# Fitting a helical minibinder to a TIGR03067 domain

The chemical problem at this site is a small amount of nonpolar surface set among charged side chains and loops with exposed backbone. A binder has to cover the greasy part while finding partners for the polar groups it buries along the way. The target was a TIGR03067 domain-containing protein from Planctomycetaceae, possibly one domain of a longer chain, and the binder was a 73-residue minibinder.

Target sequence: MRFGIAMSLAVSMLMGAGAPENDAAPTCGTLNGVWRLSSGEADGKALSKSEMKDAKLVIKGDQYRVTLPEMGTFTGTQILDATQAPKTIDITDATGPHKGKTSLGLYEHKGNEFRVVFAPAGEPRPTSFKPQPESGQWMHVWKRVQE

Starting binder sequence: SEEEHEARVEEARGELIAAIRMHGFIARQFERMLRRQGDEVTAEDIRNNLDHLEQMRERIGRRAEALIEALEQ

Co-folded model of the target and the binder:
Amino acid sequence: MRFGIAMSLAVSMLMGAGAPENDAAPTCGTLNGVWRLSSGEADGKALSKSEMKDAKLVIKGDQYRVTLPEMGTFTGTQILDATQAPKTIDITDATGPHKGKTSLGLYEHKGNEFRVVFAPAGEPRPTSFKPQPESGQWMHVWKRVQE
Amino acid sequence: SEEEHEARVEEARGELIAAIRMHGFIARQFERMLRRQGDEVTAEDIRNNLDHLEQMRERIGRRAEALIEALEQ
Repeated sequence: MRFGIAMSLAVSMLMGAGAPENDAAPTCGTLNGVWRLSSGEADGKALSKSEMKDAKLVIKGDQYRVTLPEMGTFTGTQILDATQAPKTIDITDATGPHKGKTSLGLYEHKGNEFRVVFAPAGEPRPTSFKPQPESGQWMHVWKRVQE
Repeated sequence: SEEEHEARVEEARGELIAAIRMHGFIARQFERMLRRQGDEVTAEDIRNNLDHLEQMRERIGRRAEALIEALEQ
């Protein structure tokens, strides 16, 4: 097993205030690693088990690779701002139908859980983690895979 | 057994419904791009979206074949 790690996120969080509180001193609240999809919502409806099956997200620094079995594999870069409330995330796809376009979102990272909501490219950033009706927004909750 | 058969059919049905739903979401995102980004939409954007829709259509076909196969067992 191998994880690629880039540290841009951890630096931003450290500059923004206190580190995540936990008993493991060398453990930082970073998004680097492998994640599985545990829940989500799109088009005003919760994602079904079939829609989430085998979904996988790998984050390495500012780079992401997400595989959604029903939609394909997408790669790109992310920019986080942990100084905002809620914290913000901007993703720019390197591949796929939205190549070169930036989607604006919010994120929350608590331990082994990573929640995001995004608006389609060209639309305003979401203001909550609940996708608005007919907005094209989507929300995912990712859980960290140990390994 | 009859229970195992029903489980396979229900799983195949769920997977087909999921593929259809995701194809619909992708189509609506493409429509939204065209309506909202108008003058900034490029030929490359259109080709990329059509390629994605075709991939989703092919997935629907495979899931439908799987359901048909399960029903015919």

All structures here were computed, and every shift in binding is a prediction that no measurement has confirmed.

In the starting model, the binder's first helix ran from target Lys53, past Glu51 and Met71, to the loop carrying Glu123. Its second helix lay along target Pro97, Phe74 and Glu70. Each new design put one substitution into the working design, the best-ranked sequence up to that point, and was compared with it.

## The first helix, from target Glu51 to Glu123

Arg21→Ile ranked about level with the starting design and was not kept. The binder's arginine had formed a salt bridge with target Glu51 and hydrogen bonds to the backbone of Ala42, Lys45 and Ala46. Isoleucine can do neither and only leaned against Lys45. The binder shifted, and its Glu11 and Glu15 parted from target Lys53. That so much could go without a predicted cost suggests these polar contacts contributed little net energy, perhaps because water competes well for them.

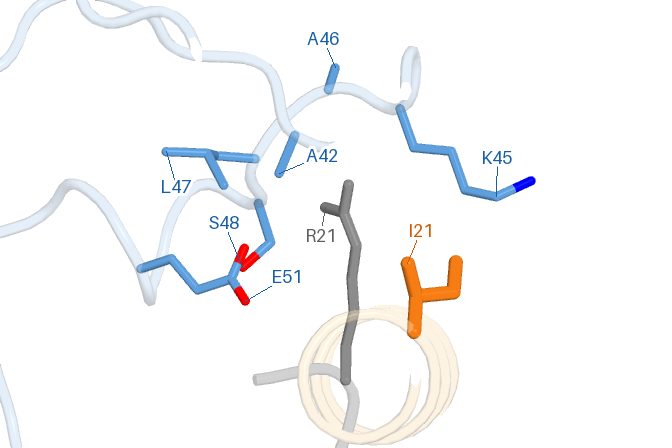
Arg21→Ile near target Ala42, Lys45, Ala46 and Glu51, with the old side chain in gray, the new one in orange and target residues in blue. These views use one predicted model apiece and draw its polar contacts as dashes; the discussion ignores those that don't recur across predictions.

Met22→Ile also left predicted binding essentially unchanged, so methionine stayed. It had reached target Glu51, Glu70 and Met71, whereas the shorter, branched isoleucine touched Glu70 and Met71 but fell short of Glu51. One medium-sized nonpolar side chain apparently served as well as another.

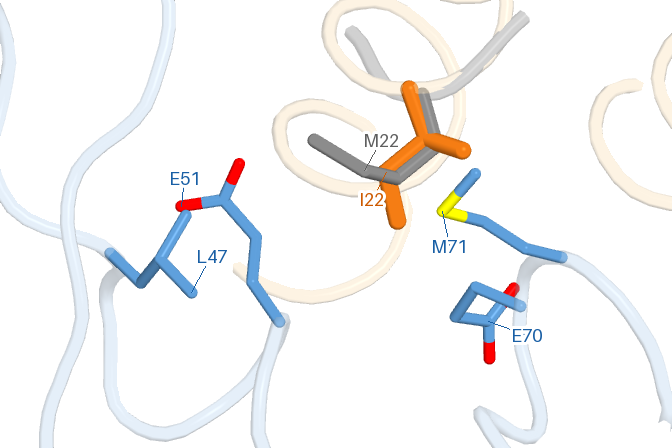
Met22→Ile beside target Leu47, Glu51, Glu70 and Met71.

With Arg36→Ile, the ranking again held steady and the substitution was set aside. Isoleucine still rested against target Glu123 but could not reproduce the arginine's salt bridge to it. The bridges to target Lys53 also lapsed, while binder Phe25 picked up a contact with Gly136. The charge at position 36 seemed dispensable in this background.

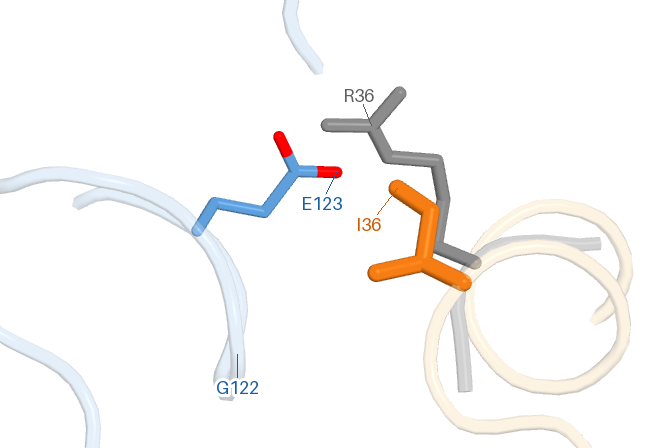
Arg36→Ile next to target Gly122 and Glu123.

## The amides facing target Pro97 and Lys101

Asn49→Gln brought neither a predicted gain nor a loss and was not adopted. The longer amide kept the hydrogen bond to the backbone of target Pro97 but gave up the snug fit against that residue. The binder moved, bringing its Gln29 against target Pro120 and Gly136 and again breaking the bridges to Lys53. These changes may simply have offset one another.

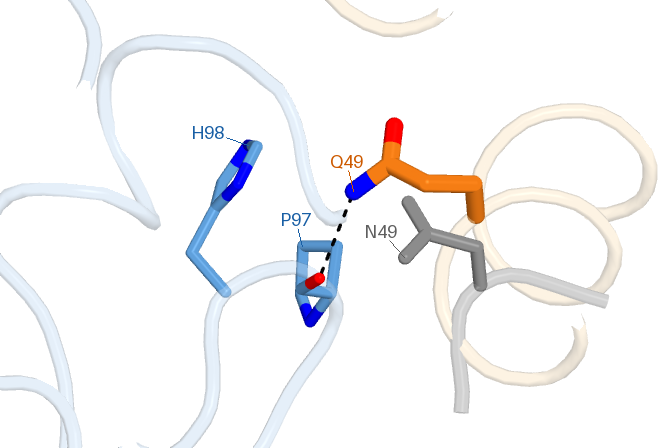
Asn49→Gln beside target Pro97 and His98.

Gln37→Asp ranked worse and was dropped. The binder's glutamine had hydrogen-bonded to target Lys101 and to the backbone of Ala121, and with aspartate the complex could not be modelled reliably. An acid near a lysine looks attractive, but aspartate is shorter than glutamine and cannot donate a hydrogen bond to a backbone carbonyl. Either difference could have been responsible.

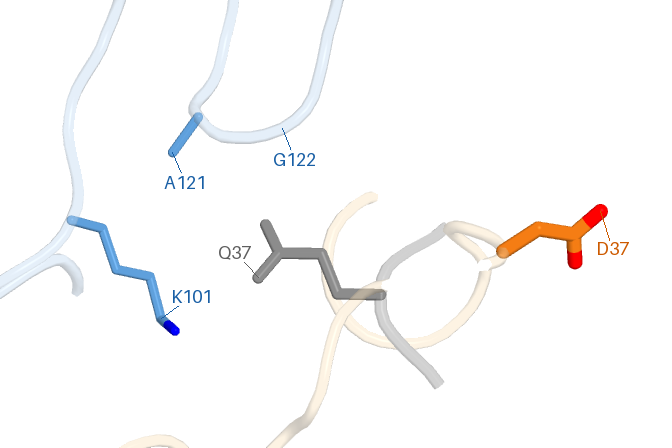
Gln37→Asp, with the variant laid onto the earlier design's pose, near target Lys101, Ala121 and Gly122.

Asn48→Asp gave a predicted loss, leaving the starting sequence as the working design. The binder's asparagine had lain against target Pro97, and the variant found no dependable placement. Since the two side chains have nearly the same shape, the likely cause was the new charge, which would be costly to strip of water against a proline ring.

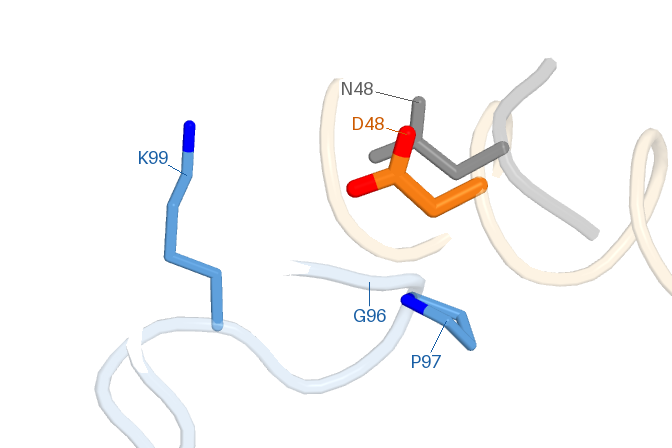
Asn48→Asp near target Gly96, Pro97 and Lys99.

## The patch around target Met71 and its rim

Met22→Trp produced a large predicted gain and became the working design. The indole kept methionine's contacts with target Glu51, Glu70 and Met71, extended to Leu47 and Leu68, and hydrogen-bonded to the Glu51 backbone. Nearby, binder Ala19 settled against target Glu70, although Arg21 let go of the Ala42 and Lys45 backbone. Tryptophan probably filled nonpolar space that neither methionine nor isoleucine had reached, with its ring NH satisfying a carbonyl at the edge.

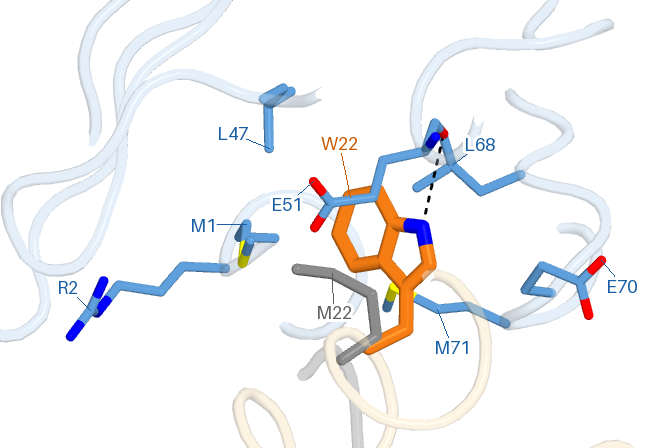
Met22→Trp among target Leu47, Glu51, Leu68, Glu70 and Met71.

Arg63→Ser ranked far worse than this tryptophan design and was discarded. The binder's arginine had lain along target Glu70 and formed a salt bridge with it, while serine made no lasting contact with the target. Ala19 also came away from target Glu70, Trp22 from Leu68, and Arg32 from Glu123. The arginine may therefore have helped seat the whole binder, beyond pairing with one acid.

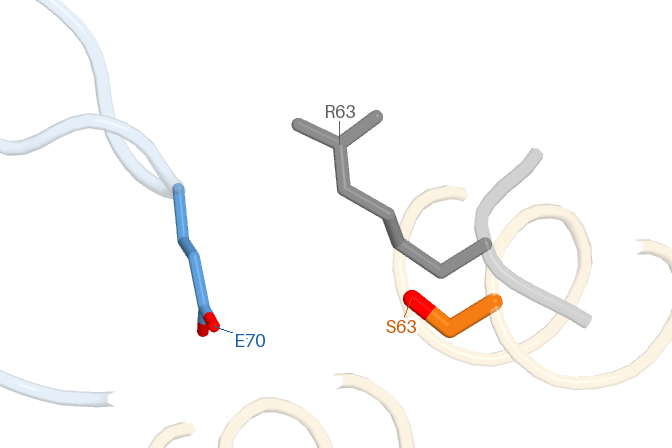
Arg63→Ser opposite target Glu70.

For Glu58→Ala the prediction was a loss, and the glutamate stayed. Neither residue made a persistent contact with the target, and the only change noted was binder Met33 meeting target Lys101. The contacts do not explain this result, though an effect within the binder itself is possible.

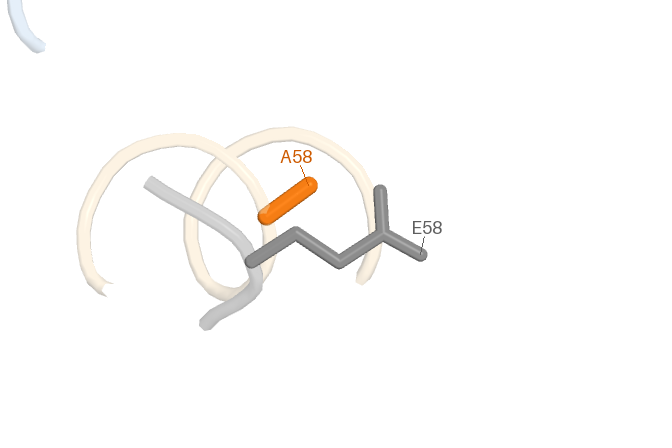
Glu58→Ala, with no target residue close enough to be drawn.

## The first helix opposite target Trp138 and Ser135

Phe25→Pro led to a large predicted loss and was rejected. In the working design, the binder's phenyl ring had sat against target Met1 and Trp138, but the proline variant gave no trustworthy complex. Proline removes both the aromatic surface and a backbone NH needed in mid-helix, so lost packing could not be separated from damage to the fold.

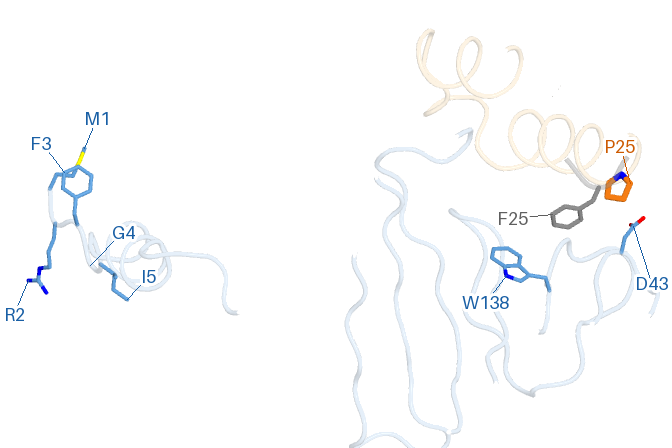
Phe25→Pro near target Met1, Asp43 and Trp138.

Arg32→Lys ranked far worse and was not retained. The binder's arginine had bridged to target Glu123, rested on Ser135, and hydrogen-bonded to the backbone of Glu134 and Ser135. With lysine, the binder's placement became uncertain. Positive charge alone was evidently insufficient, probably because the flat guanidinium can donate hydrogen bonds to separated acceptors in a way that a compact amino group cannot.

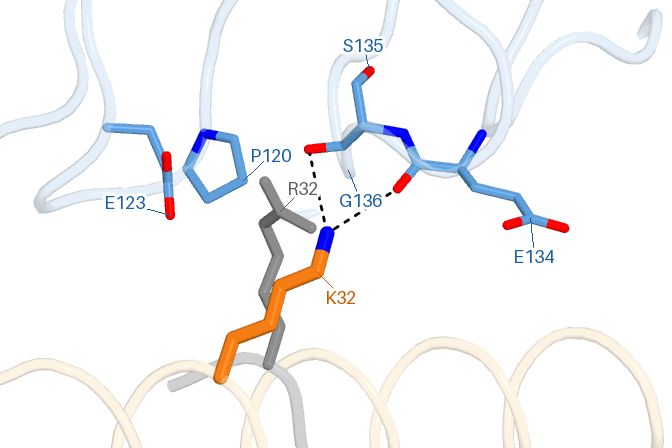
Arg32→Lys near target Glu123, Glu134 and Ser135.

Arg32→Pro likewise carried a large predicted loss, with no convincing bound arrangement, and arginine remained. Proline offers nothing to target Glu123 or the Glu134–Ser135 backbone and would probably distort the helix too. Since helix-compatible lysine had also fared badly, the missing guanidinium was the simplest shared explanation.

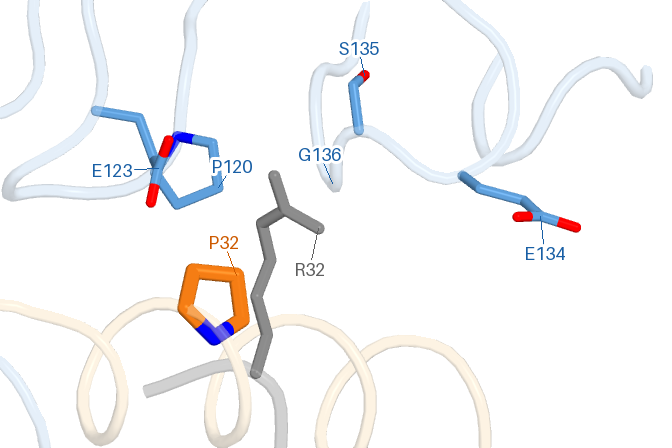
Arg32→Pro near target Pro120, Glu123, Glu134 and Ser135.

## Both helices around target Glu70 and Met71

Met56→Gln fell far below the working design in predicted binding and was dropped. Glutamine still touched target Met71, as the binder's methionine had, but the binder shifted. Its Trp22 lost contact with target Glu70 and Met71, and its Ala19 left Glu70. A polar amide was probably a poor neighbour for this greasy spot, where methionine seemed to support the fit of the tryptophan.

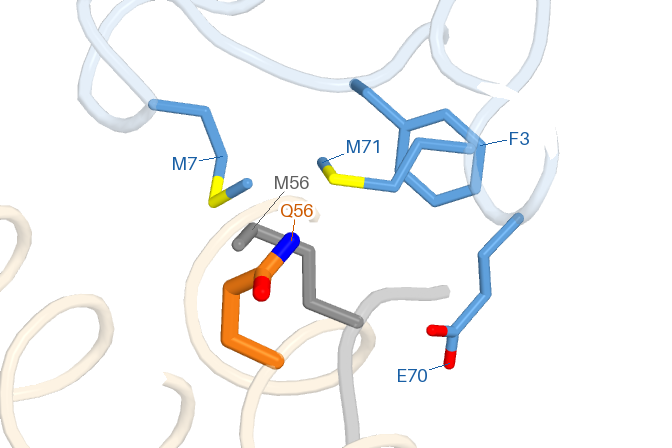
Met56→Gln near target Phe3, Glu70 and Met71.

Arg59→Glu ranked far worse and went no further. Both side chains lay against target Glu70, but the substitution set an acid beside an acid. Binder Trp22 and His52 lost their hydrogen bonds to the backbone of target Glu51 and Met71 respectively, and Ala19 again left Glu70. Charge repulsion plausibly loosened this part of the interface.

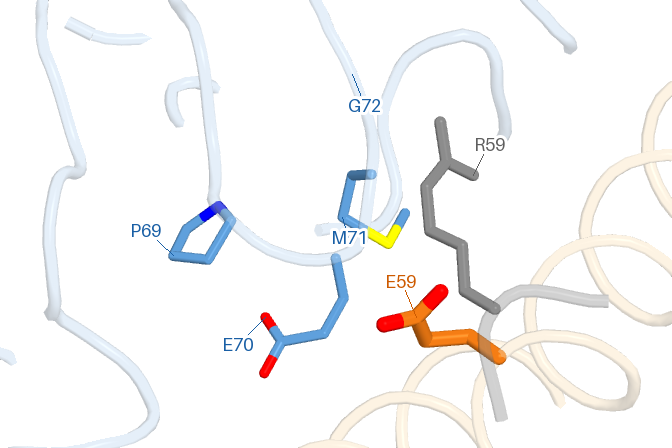
Arg59→Glu beside target Pro69, Glu70 and Met71.

Arg63→Asn resulted in a predicted loss, so the working design stood. Asparagine only grazed target Glu70, without the salt bridge, and binder Ala19 lost its contact with that residue. The penalty was milder than with serine, but both results pointed to a need for reach and positive charge at position 63.

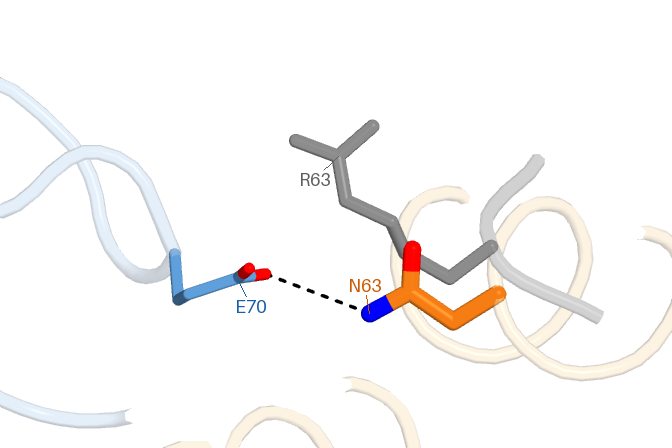
Arg63→Asn opposite target Glu70.

Ile26→Ala ranked better and was carried forward as the working design, together with Trp22. Isoleucine had touched target Met71, whereas alanine made no sustained target contact, and binder Arg21 gained a hydrogen bond to the target's Ala46 backbone. The contacts do not fully account for the predicted gain. Position 26 lies one helical turn from the bulky Trp22, so trimming it may have relieved crowding, and alanine also favors a helix more than isoleucine does.

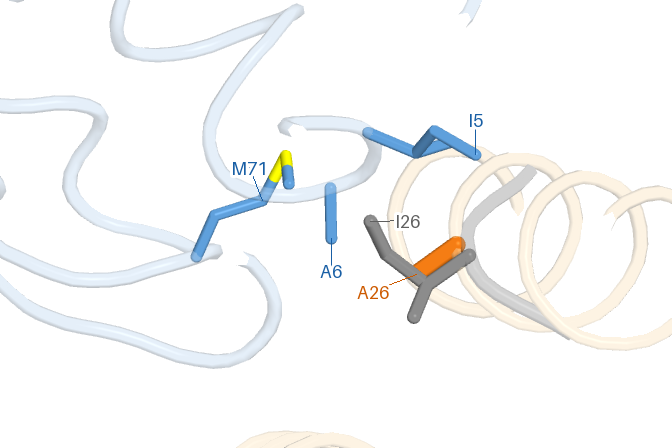
Ile26→Ala near target Ile5, Ala6 and Met71.

Arg59→Lys made no appreciable difference to predicted binding, and arginine was kept. Lysine matched its hydrogen bond to the backbone of target Pro69 and its contact with Glu70. Taken with the glutamate result, this suggested that position 59 needed a long, positive side chain but, unlike position 32, not specifically a guanidinium.

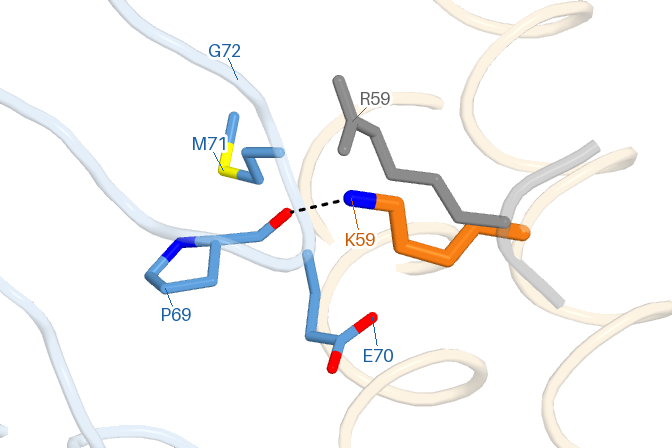
Arg59→Lys beside target Pro69, Glu70 and Met71.

## The assembled interface

The best design overall was Met22→Trp/Ile26→Ala. It ranked far better than the start, and its interface was predicted with confidence.

Final binder sequence: SEEEHEARVEEARGELIAAIRWHGFAARQFERMLRRQGDEVTAEDIRNNLDHLEQMRERIGRRAEALIEALEQ

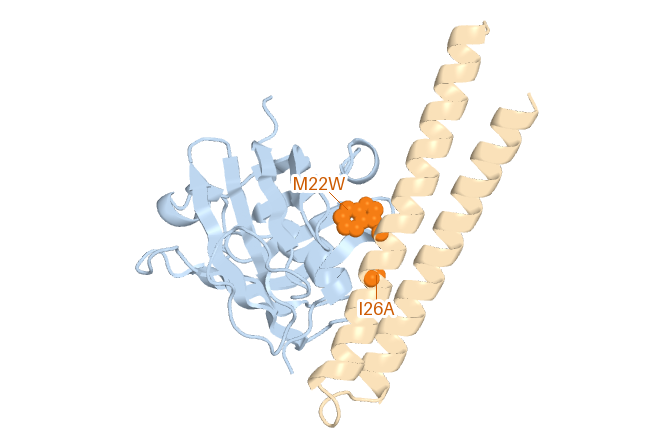
The final complex, with the target in pale blue, the binder in pale orange and the side chains that differ from the start as orange spheres.

The predictions favored a nonpolar centre built on binder Trp22, spanning target Leu47, Leu68 and Met71 and hydrogen-bonding to the Glu51 backbone. Around it they favored methionine at 56, a small alanine at 26 in the tryptophan background, and Phe25 against target Trp138, though only proline was tried there.

At the rim, they favored long, positive binder side chains facing target Glu70, with arginine at 63 and either arginine or lysine at 59. Position 32 preferred arginine specifically, for target Glu123 and the Glu134–Ser135 backbone. The neutral amides Gln37 and Asn48 were worth keeping, as was Glu58 for reasons that remained unclear. Positions 21, 36 and 49 each tolerated the one substitution tried in the starting background.

The predictions argued against acids at binder positions 37, 48 and 59, short side chains at 63, a polar amide at 56, lysine at 32, and proline within the first helix.